# Nanobody substitutions against a bacterial toxin

The target is a bacterial toxin: MIIWDDAKNIKLQLERQISFEQISEIILRKGYLDILENPSRTDQQIFVISLNNYVYAVPFLIDENSNIILKTTYPSRKLSKKYTG

The starting nanobody, numbered sequentially along the chain: QVQLVESGGGLVQPGGSLRLSCVASGFPSNEYSRQSLGWFRQAPGKEREGLSLIEVGGNGDTSYSDSVKGRFTISRDNAKNTVYLQMNSLKPEDTAVYYCVALNSGGLRQKKYWGQGTQVTVSS

Predicted structure:
Amino acid sequence: MIIWDDAKNIKLQLERQISFEQISEIILRKGYLDILENPSRTDQQIFVISLNNYVYAVPFLIDENSNIILKTTYPSRKLSKKYTG
Amino acid sequence: QVQLVESGGGLVQPGGSLRLSCVASGFPSNEYSRQSLGWFRQAPGKEREGLSLIEVGGNGDTSYSDSVKGRFTISRDNAKNTVYLQMNSLKPEDTAVYYCVALNSGGLRQKKYWGQGTQVTVSS
Repeated sequence: MIIWDDAKNIKLQLERQISFEQISEIILRKGYLDILENPSRTDQQIFVISLNNYVYAVPFLIDENSNIILKTTYPSRKLSKKYTG
Repeated sequence: QVQLVESGGGLVQPGGSLRLSCVASGFPSNEYSRQSLGWFRQAPGKEREGLSLIEVGGNGDTSYSDSVKGRFTISRDNAKNTVYLQMNSLKPEDTAVYYCVALNSGGLRQKKYWGQGTQVTVSS
């Protein structure tokens, strides 16, 4: 199951016009570009997703029940150069 | 029985101001401080649009959509379990039903609460 904090989701929609619903749809169809380790947070990994002509990092963790917990998202110029050319 | 009750809507001329109130009741004694409260609106024939969010507890951090930033201000009065939306420089495009929402902060897949809405009409 893919889950998230509802207040964080609304904040992202207000500030970035992106939602965890959109991100979860991409993840479920395996439409992400890559999955990276997070060197700053060893308990978290990062989906690399292309959306709206930008590349986003989506930090996540997996709980004891195999739920994917989405934490946040942000656009990344570094990832955009790496994965789009 | 959690309830959110909006008030303060009405008819106003372009350029005018209104202040909406959302009074929350029925939260268990320390559950209110764990909420974020906010405002959405829905104009006829359009999808519901998020406007603003405020954390009830902590620092009271706020967020705004670009469509209202600079014109609308969200605030809280925790002694009254109330959140306000000050709406200035109103335009005909702001005509809508305005809804209060409560979302548990830091919880996963928590229950959302919605008010019944208050009508705001901006017309000459």

All structures and outcomes described here are computed predictions, and none comes from an experiment.

## CDR1 and the target's helix

If p.Ser36Glu were adopted, would it be worth keeping? No, predicted binding declines. In the starting design, our reference for comparison, Ser36 of CDR1 only grazes target Ala7. With glutamate there, the nanobody cannot be placed reliably on the toxin, so no new contacts are available to explain the loss. Serine stays.

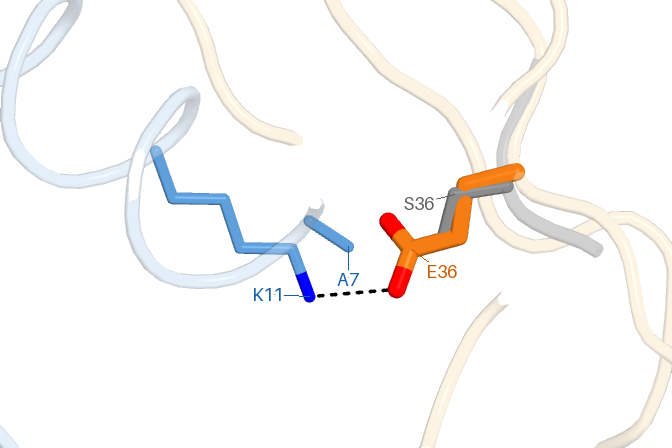
The p.Ser36Glu site, with the old side chain in gray, the new one in orange, and target Ala7 and Lys11 in blue. The close-ups each come from a single predicted structure, whose polar contacts are dashed; a bond that most other predictions lack is treated as absent in the text.

## CDR3 and CDR2 along target residues 3 to 10

Would p.Asn104Phe, p.Gly107His and p.Arg109Met together mature affinity? No, predicted affinity stays about flat, and the reference is unchanged. The original CDR3 residues only brush the target between Trp4 and Ala7, and their replacements make no lasting contact.

Nearby, binder Ser105 gains a hydrogen bond to target Asp5, while binder Gln110 rests against that aspartate and bonds to the backbone of target Asp6. In exchange, binder Gly106, Leu108 and Lys112 lose their contacts with target Asp5, Ile69 and Asp6, respectively. These shifts may cancel out.

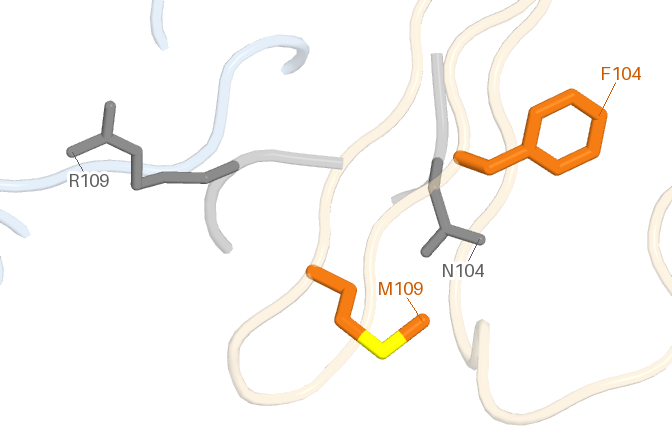
The p.Arg109Met and p.Asn104Phe sites, with the old binder overlaid on the new pose and no target residue near enough to draw.

Is p.Lys112Arg likely to harm binding? No, it is predicted to help. Lys112 of CDR3 lies against target Asp6, and arginine keeps that contact while adding a salt bridge to the same residue. Both side chains are positive, so the gain probably comes from geometry: arginine reaches farther, and its flat guanidinium group pairs well with a carboxylate. This mutant becomes the reference.

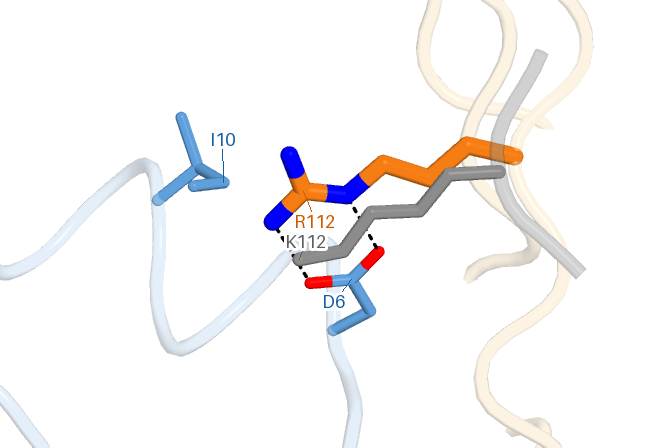
The p.Lys112Arg site with target Asp6 and Ile10.

Is the mutant with p.Leu53Tyr, p.Asn104Asp and p.Arg112Gly a gain or a loss? Seemingly a large loss in predicted binding, and it is dropped. In the reference, Leu53 of CDR2 sits against target Ile10, binder Asn104 skims target Asp5 and Ala7, and binder Arg112 pairs with target Asp6. The mutant has no dependable bound arrangement. Glycine cannot form the salt bridge, but a bulkier residue at 53 or a negative charge near target Asp5 could also contribute.

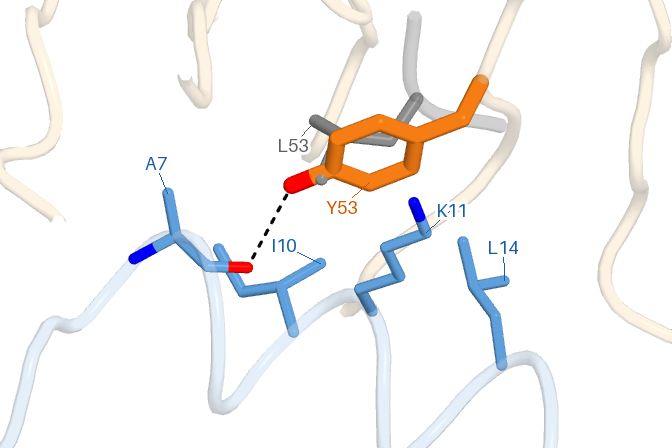
The p.Leu53Tyr site with target Ala7, Ile10, Lys11 and Leu14.

## The middle of CDR3

What does p.Leu108Gly do to affinity? It leaves the predicted affinity about where it was. Binder Leu108 lies against target Ile3 and Ile69, and glycine gives up both contacts. Binder Gly106 also loses its backbone hydrogen bond to target Asp5, while binder Gln110 gains one to the backbone of target Asp6. The leucine's packing appears dispensable here, though the reference keeps it.

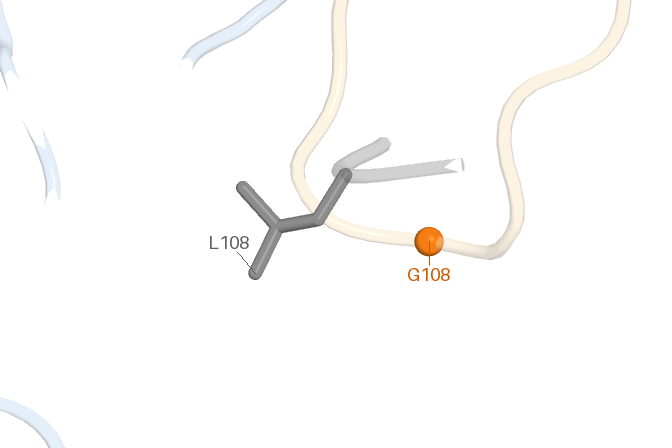
The p.Leu108Gly site, with the old binder superposed on the new pose and no target residue within drawing range.

Would p.Asn104Val be worth keeping? Not especially; modelled binding barely changes, and the reference stands. Binder Asn104 has only a glancing contact with target Asp5 and Ala7, and valine finds no steady partner. Elsewhere, binder Arg34 forms a salt bridge with target Asp5, and binder Gln110 engages target Asp5 and Asp6. Binder Gly106 lets go of target Asp5, and binder Leu108 of target Ile3.

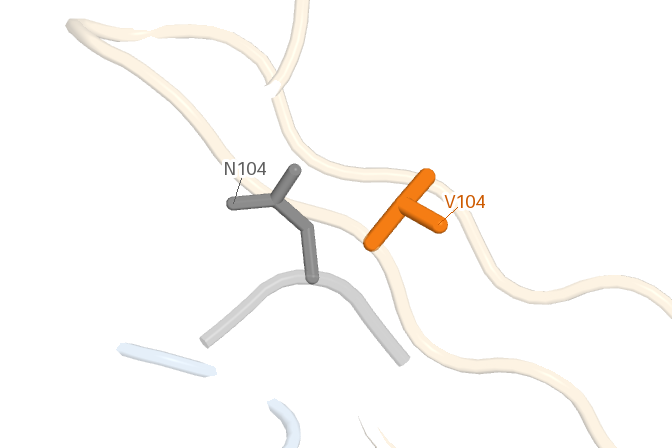
The p.Asn104Val site, with no target residue close enough to show.

Would p.Asn104Phe alone count as affinity maturation? No, computed affinity stays flat, so asparagine remains. Like valine, the ring makes no persistent contact in place of asparagine's faint ones. Target Asp5 trades its bond with binder Gly106 for bonds with binder Arg34 and Ser105, and binder Gln110 bonds to the backbone of target Asp6. A hydrophobic side chain at 104 seems to have no target surface to cover.

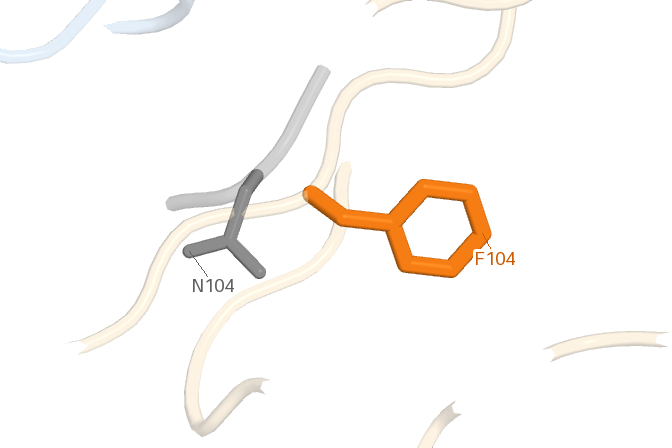
The p.Asn104Phe site, with no target residue near enough to appear.

## The three CDRs across the target's loop and helix

Are p.Ser36Tyr, p.Gly106His and p.Leu108Gln together likely to be harmful? No, they are predicted to be neutral, and none is carried forward. Binder Tyr36 packs against target Ala7 and Lys11, where serine hardly reached the alanine. However, binder His106 lacks glycine's backbone bond to target Asp5, and binder Gln108 only grazes target Ile3, Asp63 and Ile69 in place of leucine's packing. New contacts from binder Arg34 to target Asp5, and from binder Gln110 to target Asp5 and Asp6, may help balance the exchange.

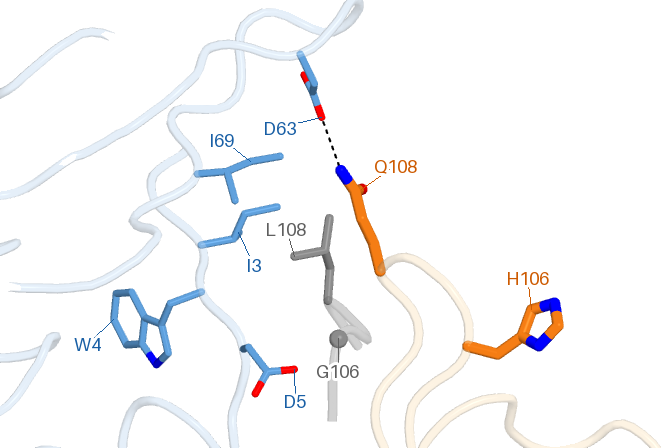
The p.Leu108Gln and p.Gly106His sites with target Ile3, Trp4, Asp5, Asp63 and Ile69.

Is the combination of p.Ser36Tyr, p.Gly106Ile and p.Gln110Tyr a gain or a loss? By prediction it is a large loss, so the reference holds. Beforehand, binder Gly106 bonds to target Asp5, while binder Ser36 and Gln110 lightly touch target Ala7 and Trp4, respectively. Afterwards, no credible complex emerges. Tyr36 is tolerated in the previous mutant, which casts suspicion on the bulky CDR3 replacements, but neither is tested alone.

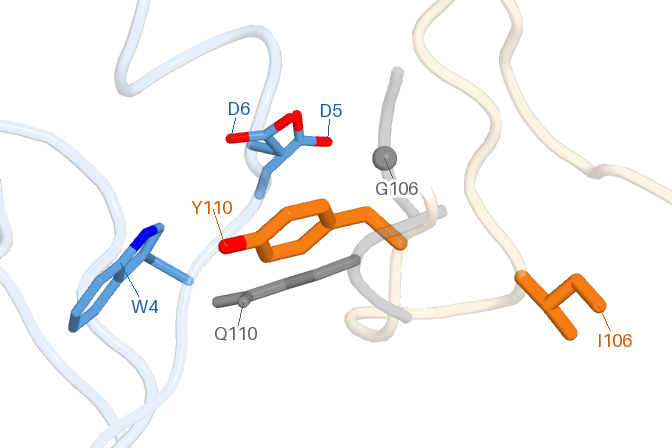
The p.Gln110Tyr and p.Gly106Ile sites with target Trp4, Asp5 and Asp6.

What do p.Ser36Gly, p.Leu53Val and p.Ser105Asp do to affinity? They leave predicted affinity much the same and are not kept. Binder Gly36 and Asp105 remain as marginal as the serines they replace. Binder Val53 meets target Ala7 and Lys11 as well as leucine's partner, Ile10.

Target Lys11 also gains a salt bridge with binder Glu55 and contact with binder Ser63, and binder Leu103 reaches target Asp6. Binder Gly106 and Leu108 release target Asp5 and Ile3, respectively. A broader set of contacts need not mean better predicted binding.

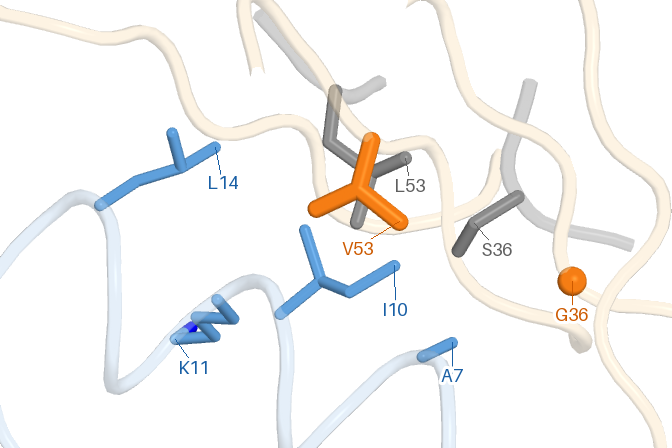
The p.Leu53Val and p.Ser36Gly sites with target Ala7, Ile10, Lys11 and Leu14.

If p.Arg112Leu were adopted, would it be worth keeping? No, predicted binding declines sharply. Binder Arg112 lies against target Asp6 and forms a salt bridge with it, whereas the leucine mutant has no trustworthy placement on the toxin. This single substitution isolates the position. It suggests that a hydrocarbon chain cannot stand in for a positive group beside this aspartate. Arginine stays.

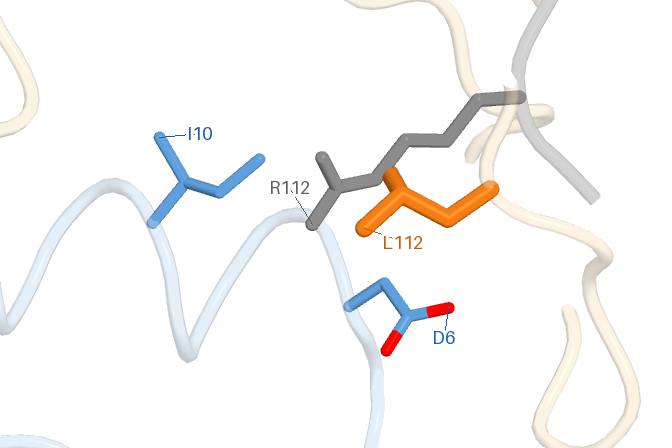
The p.Arg112Leu site with target Asp6 and Ile10.

Would p.Leu53Trp be an affinity-maturing substitution? No, it erodes predicted affinity, and leucine is retained. Tryptophan rests on target Ile10 just as leucine does, gaining no partner for its extra size. Binder Leu103 and Gln110 pick up contacts with target Asp6, and binder Arg112 with target Ile10. Binder Gly106 loses its bond to target Asp5, but that also happens in neutral mutants. The contacts do not settle the cause, though the large ring may fit poorly against the helix.

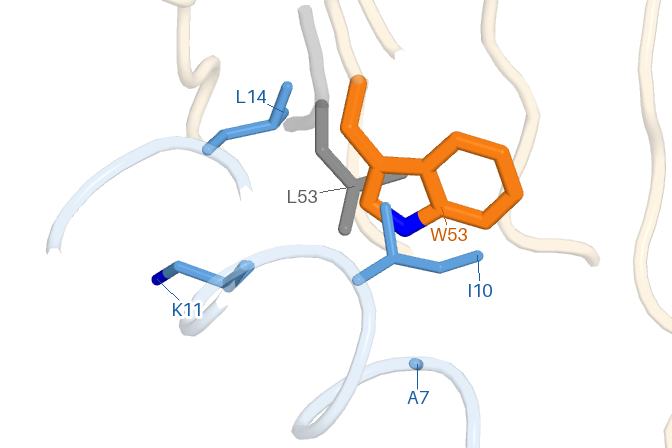
The p.Leu53Trp site with target Ala7, Ile10, Lys11 and Leu14.

## CDR3 and the target's N-terminal residues

Are p.Ser105Trp, p.Leu108Asn and p.Gln110Asn together likely to harm binding? No, they are predicted to be beneficial, and all three join Arg112 in the new reference. Where binder Ser105 only skims target Asp5 and Ala7, tryptophan spreads across target Ile3, Trp4, Asp5 and Ile69, a largely hydrophobic patch formed by a loop and a strand. Binder Asn108 keeps leucine's contact with target Ile69 but not Ile3.

Binder Asn110 replaces a faint touch on target Trp4 with hydrogen bonds to the backbone of target Trp4 and Asp6, and it lies against the latter. Target Asp5 exchanges its bond to binder Gly106 for a salt bridge with binder Arg34, which also comes near the like charge of target Lys8. Both the aromatic packing and the backbone bonds plausibly help, but this mutant cannot separate them.

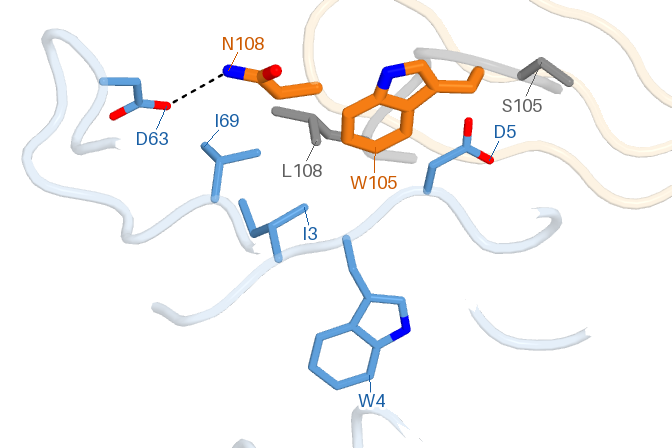
The p.Ser105Trp and p.Leu108Asn sites with target Ile3, Trp4, Asp5, Asp63 and Ile69, with the old binder overlaid on the new pose.

Is p.Asn110Phe a gain or a loss? Seemingly a loss in modelled binding. Phenylalanine still lies against target Asp6, but the hydrogen bonds to the backbone of target Trp4 and Asp6 disappear. A new contact between binder Leu103 and target Asp6 does not make up the difference. The position probably benefits from a small amide that can pair with exposed backbone, so Asn110 is kept.

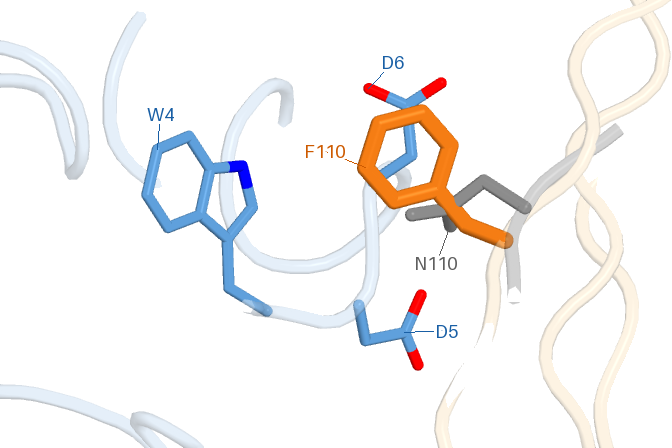
The p.Asn110Phe site with target Trp4, Asp5 and Asp6.

## CDR1 beside target Lys11

What does p.Ser36Asp do to affinity? It leaves computed affinity essentially alone, and serine stays. Aspartate turns serine's slight contact with target Ala7 into packing and forms a salt bridge with target Lys11. Binder Ser63 also meets that lysine, but the positive binder Arg34 now sits close to it, which may offset the gain. Glutamate fares worse at this position, perhaps because it is longer, although it is tested on a different reference.

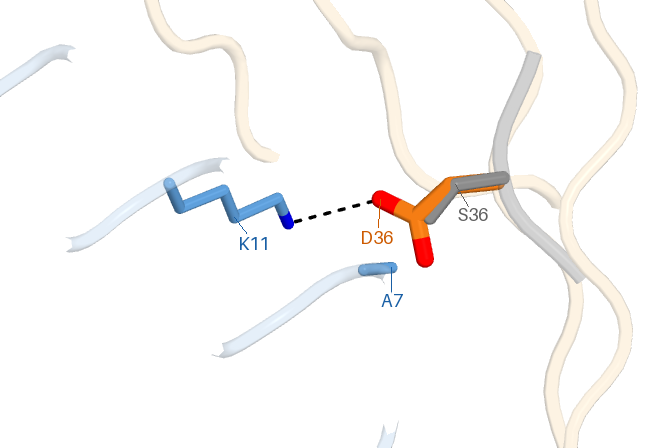
The p.Ser36Asp site with target Ala7 and Lys11.

## CDR3 around target Asp6

Would p.Trp105Arg, p.Asn110His and p.Arg112Lys be worth keeping as a set? No, predicted binding falls steeply, and the reference is unchanged. The substitutions alter the binder's packing on the target's Ile3 and Ile69 patch, its bonds to the target backbone and its salt bridge to target Asp6, all at once. No reliable complex results. Lys112 is compatible with a modelled complex in the starting design, so it is unlikely to be the whole explanation.

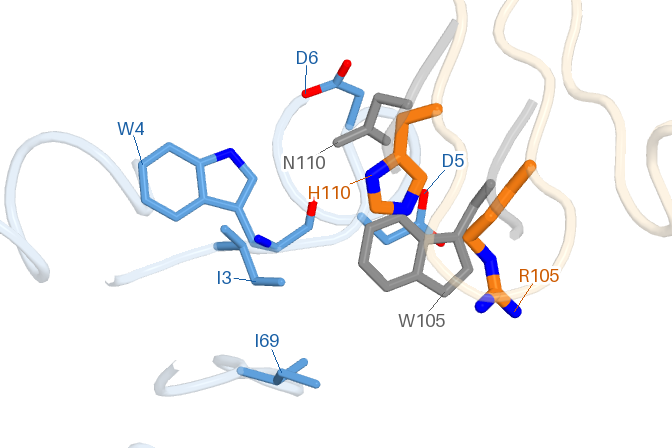
The p.Trp105Arg and p.Asn110His sites with target Ile3, Trp4, Asp5, Asp6 and Ile69.

Would p.Leu103Asp, p.Asn108Ile and p.Arg112Asn together mature affinity? No, they severely erode predicted affinity and are discarded. In the reference, binder Leu103 covers target Ala7 and Ile10, binder Asn108 touches target Ile69, and binder Arg112 pairs with target Asp6. The mutant cannot be positioned with confidence. Losing the positive charge at 112 is a plausible cause, given the leucine result there, and a carboxylate facing a hydrophobic part of the helix may add to the cost.

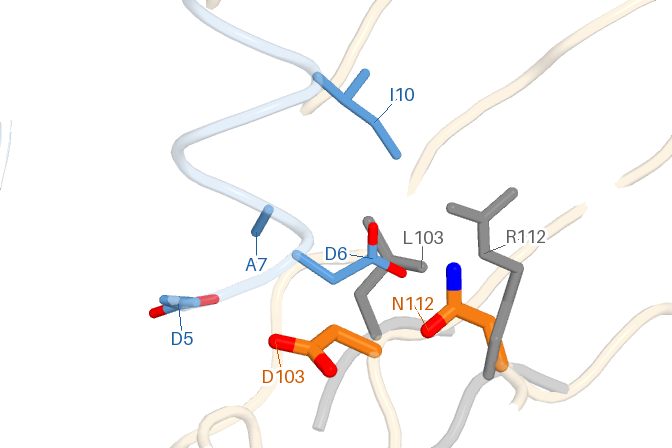
The p.Leu103Asp and p.Arg112Asn sites with target Asp5, Asp6, Ala7 and Ile10, with the mutant overlaid on the earlier design's pose.

## The whole interface

The best design overall carries p.Ser105Trp, p.Leu108Asn, p.Gln110Asn and p.Lys112Arg: QVQLVESGGGLVQPGGSLRLSCVASGFPSNEYSRQSLGWFRQAPGKEREGLSLIEVGGNGDTSYSDSVKGRFTISRDNAKNTVYLQMNSLKPEDTAVYYCVALNWGGNRNKRYWGQGTQVTVSS

It is predicted to bind far better than the starting nanobody, with moderate confidence in the modelled interface.

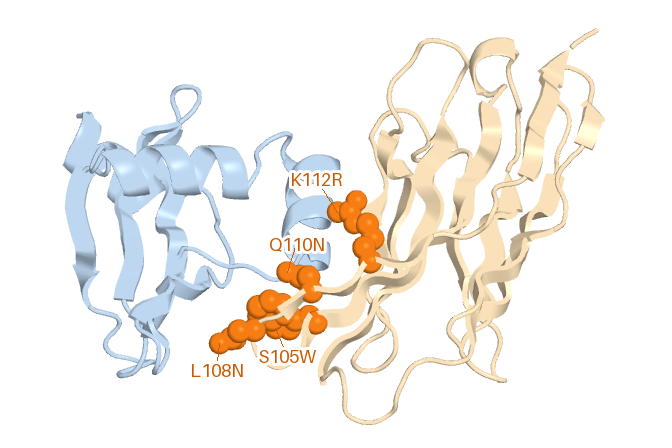
The final complex, with the target in pale blue, the binder in pale orange and the side chains that differ from the start as orange spheres.

The predictions favor a binder whose CDR3 grips the toxin's N-terminal loop and the start of its helix. The clearest preferences are arginine at 112, paired with target Asp6, and a hydrogen-bonding side chain such as asparagine at 110, facing the backbone of target Trp4 and Asp6. Tryptophan at 105 covers the patch around target Ile3 and Ile69, although its benefit is seen only in combination.

Along the helix, the hydrophobic binder residues Phe40, Leu53 and Leu103 gather around target Ile10, and framework Ser63 hydrogen-bonds to target Glu15. Binder Arg34 adds a salt bridge to target Asp5, a contact also found in neutral mutants.

Binder positions 104 and 108 appear tolerant, and nothing tried at 36 brings a predicted gain. The predictions argue against removing the positive charge at 112, placing a large aromatic ring at 53 or 110, and putting glutamate at 36.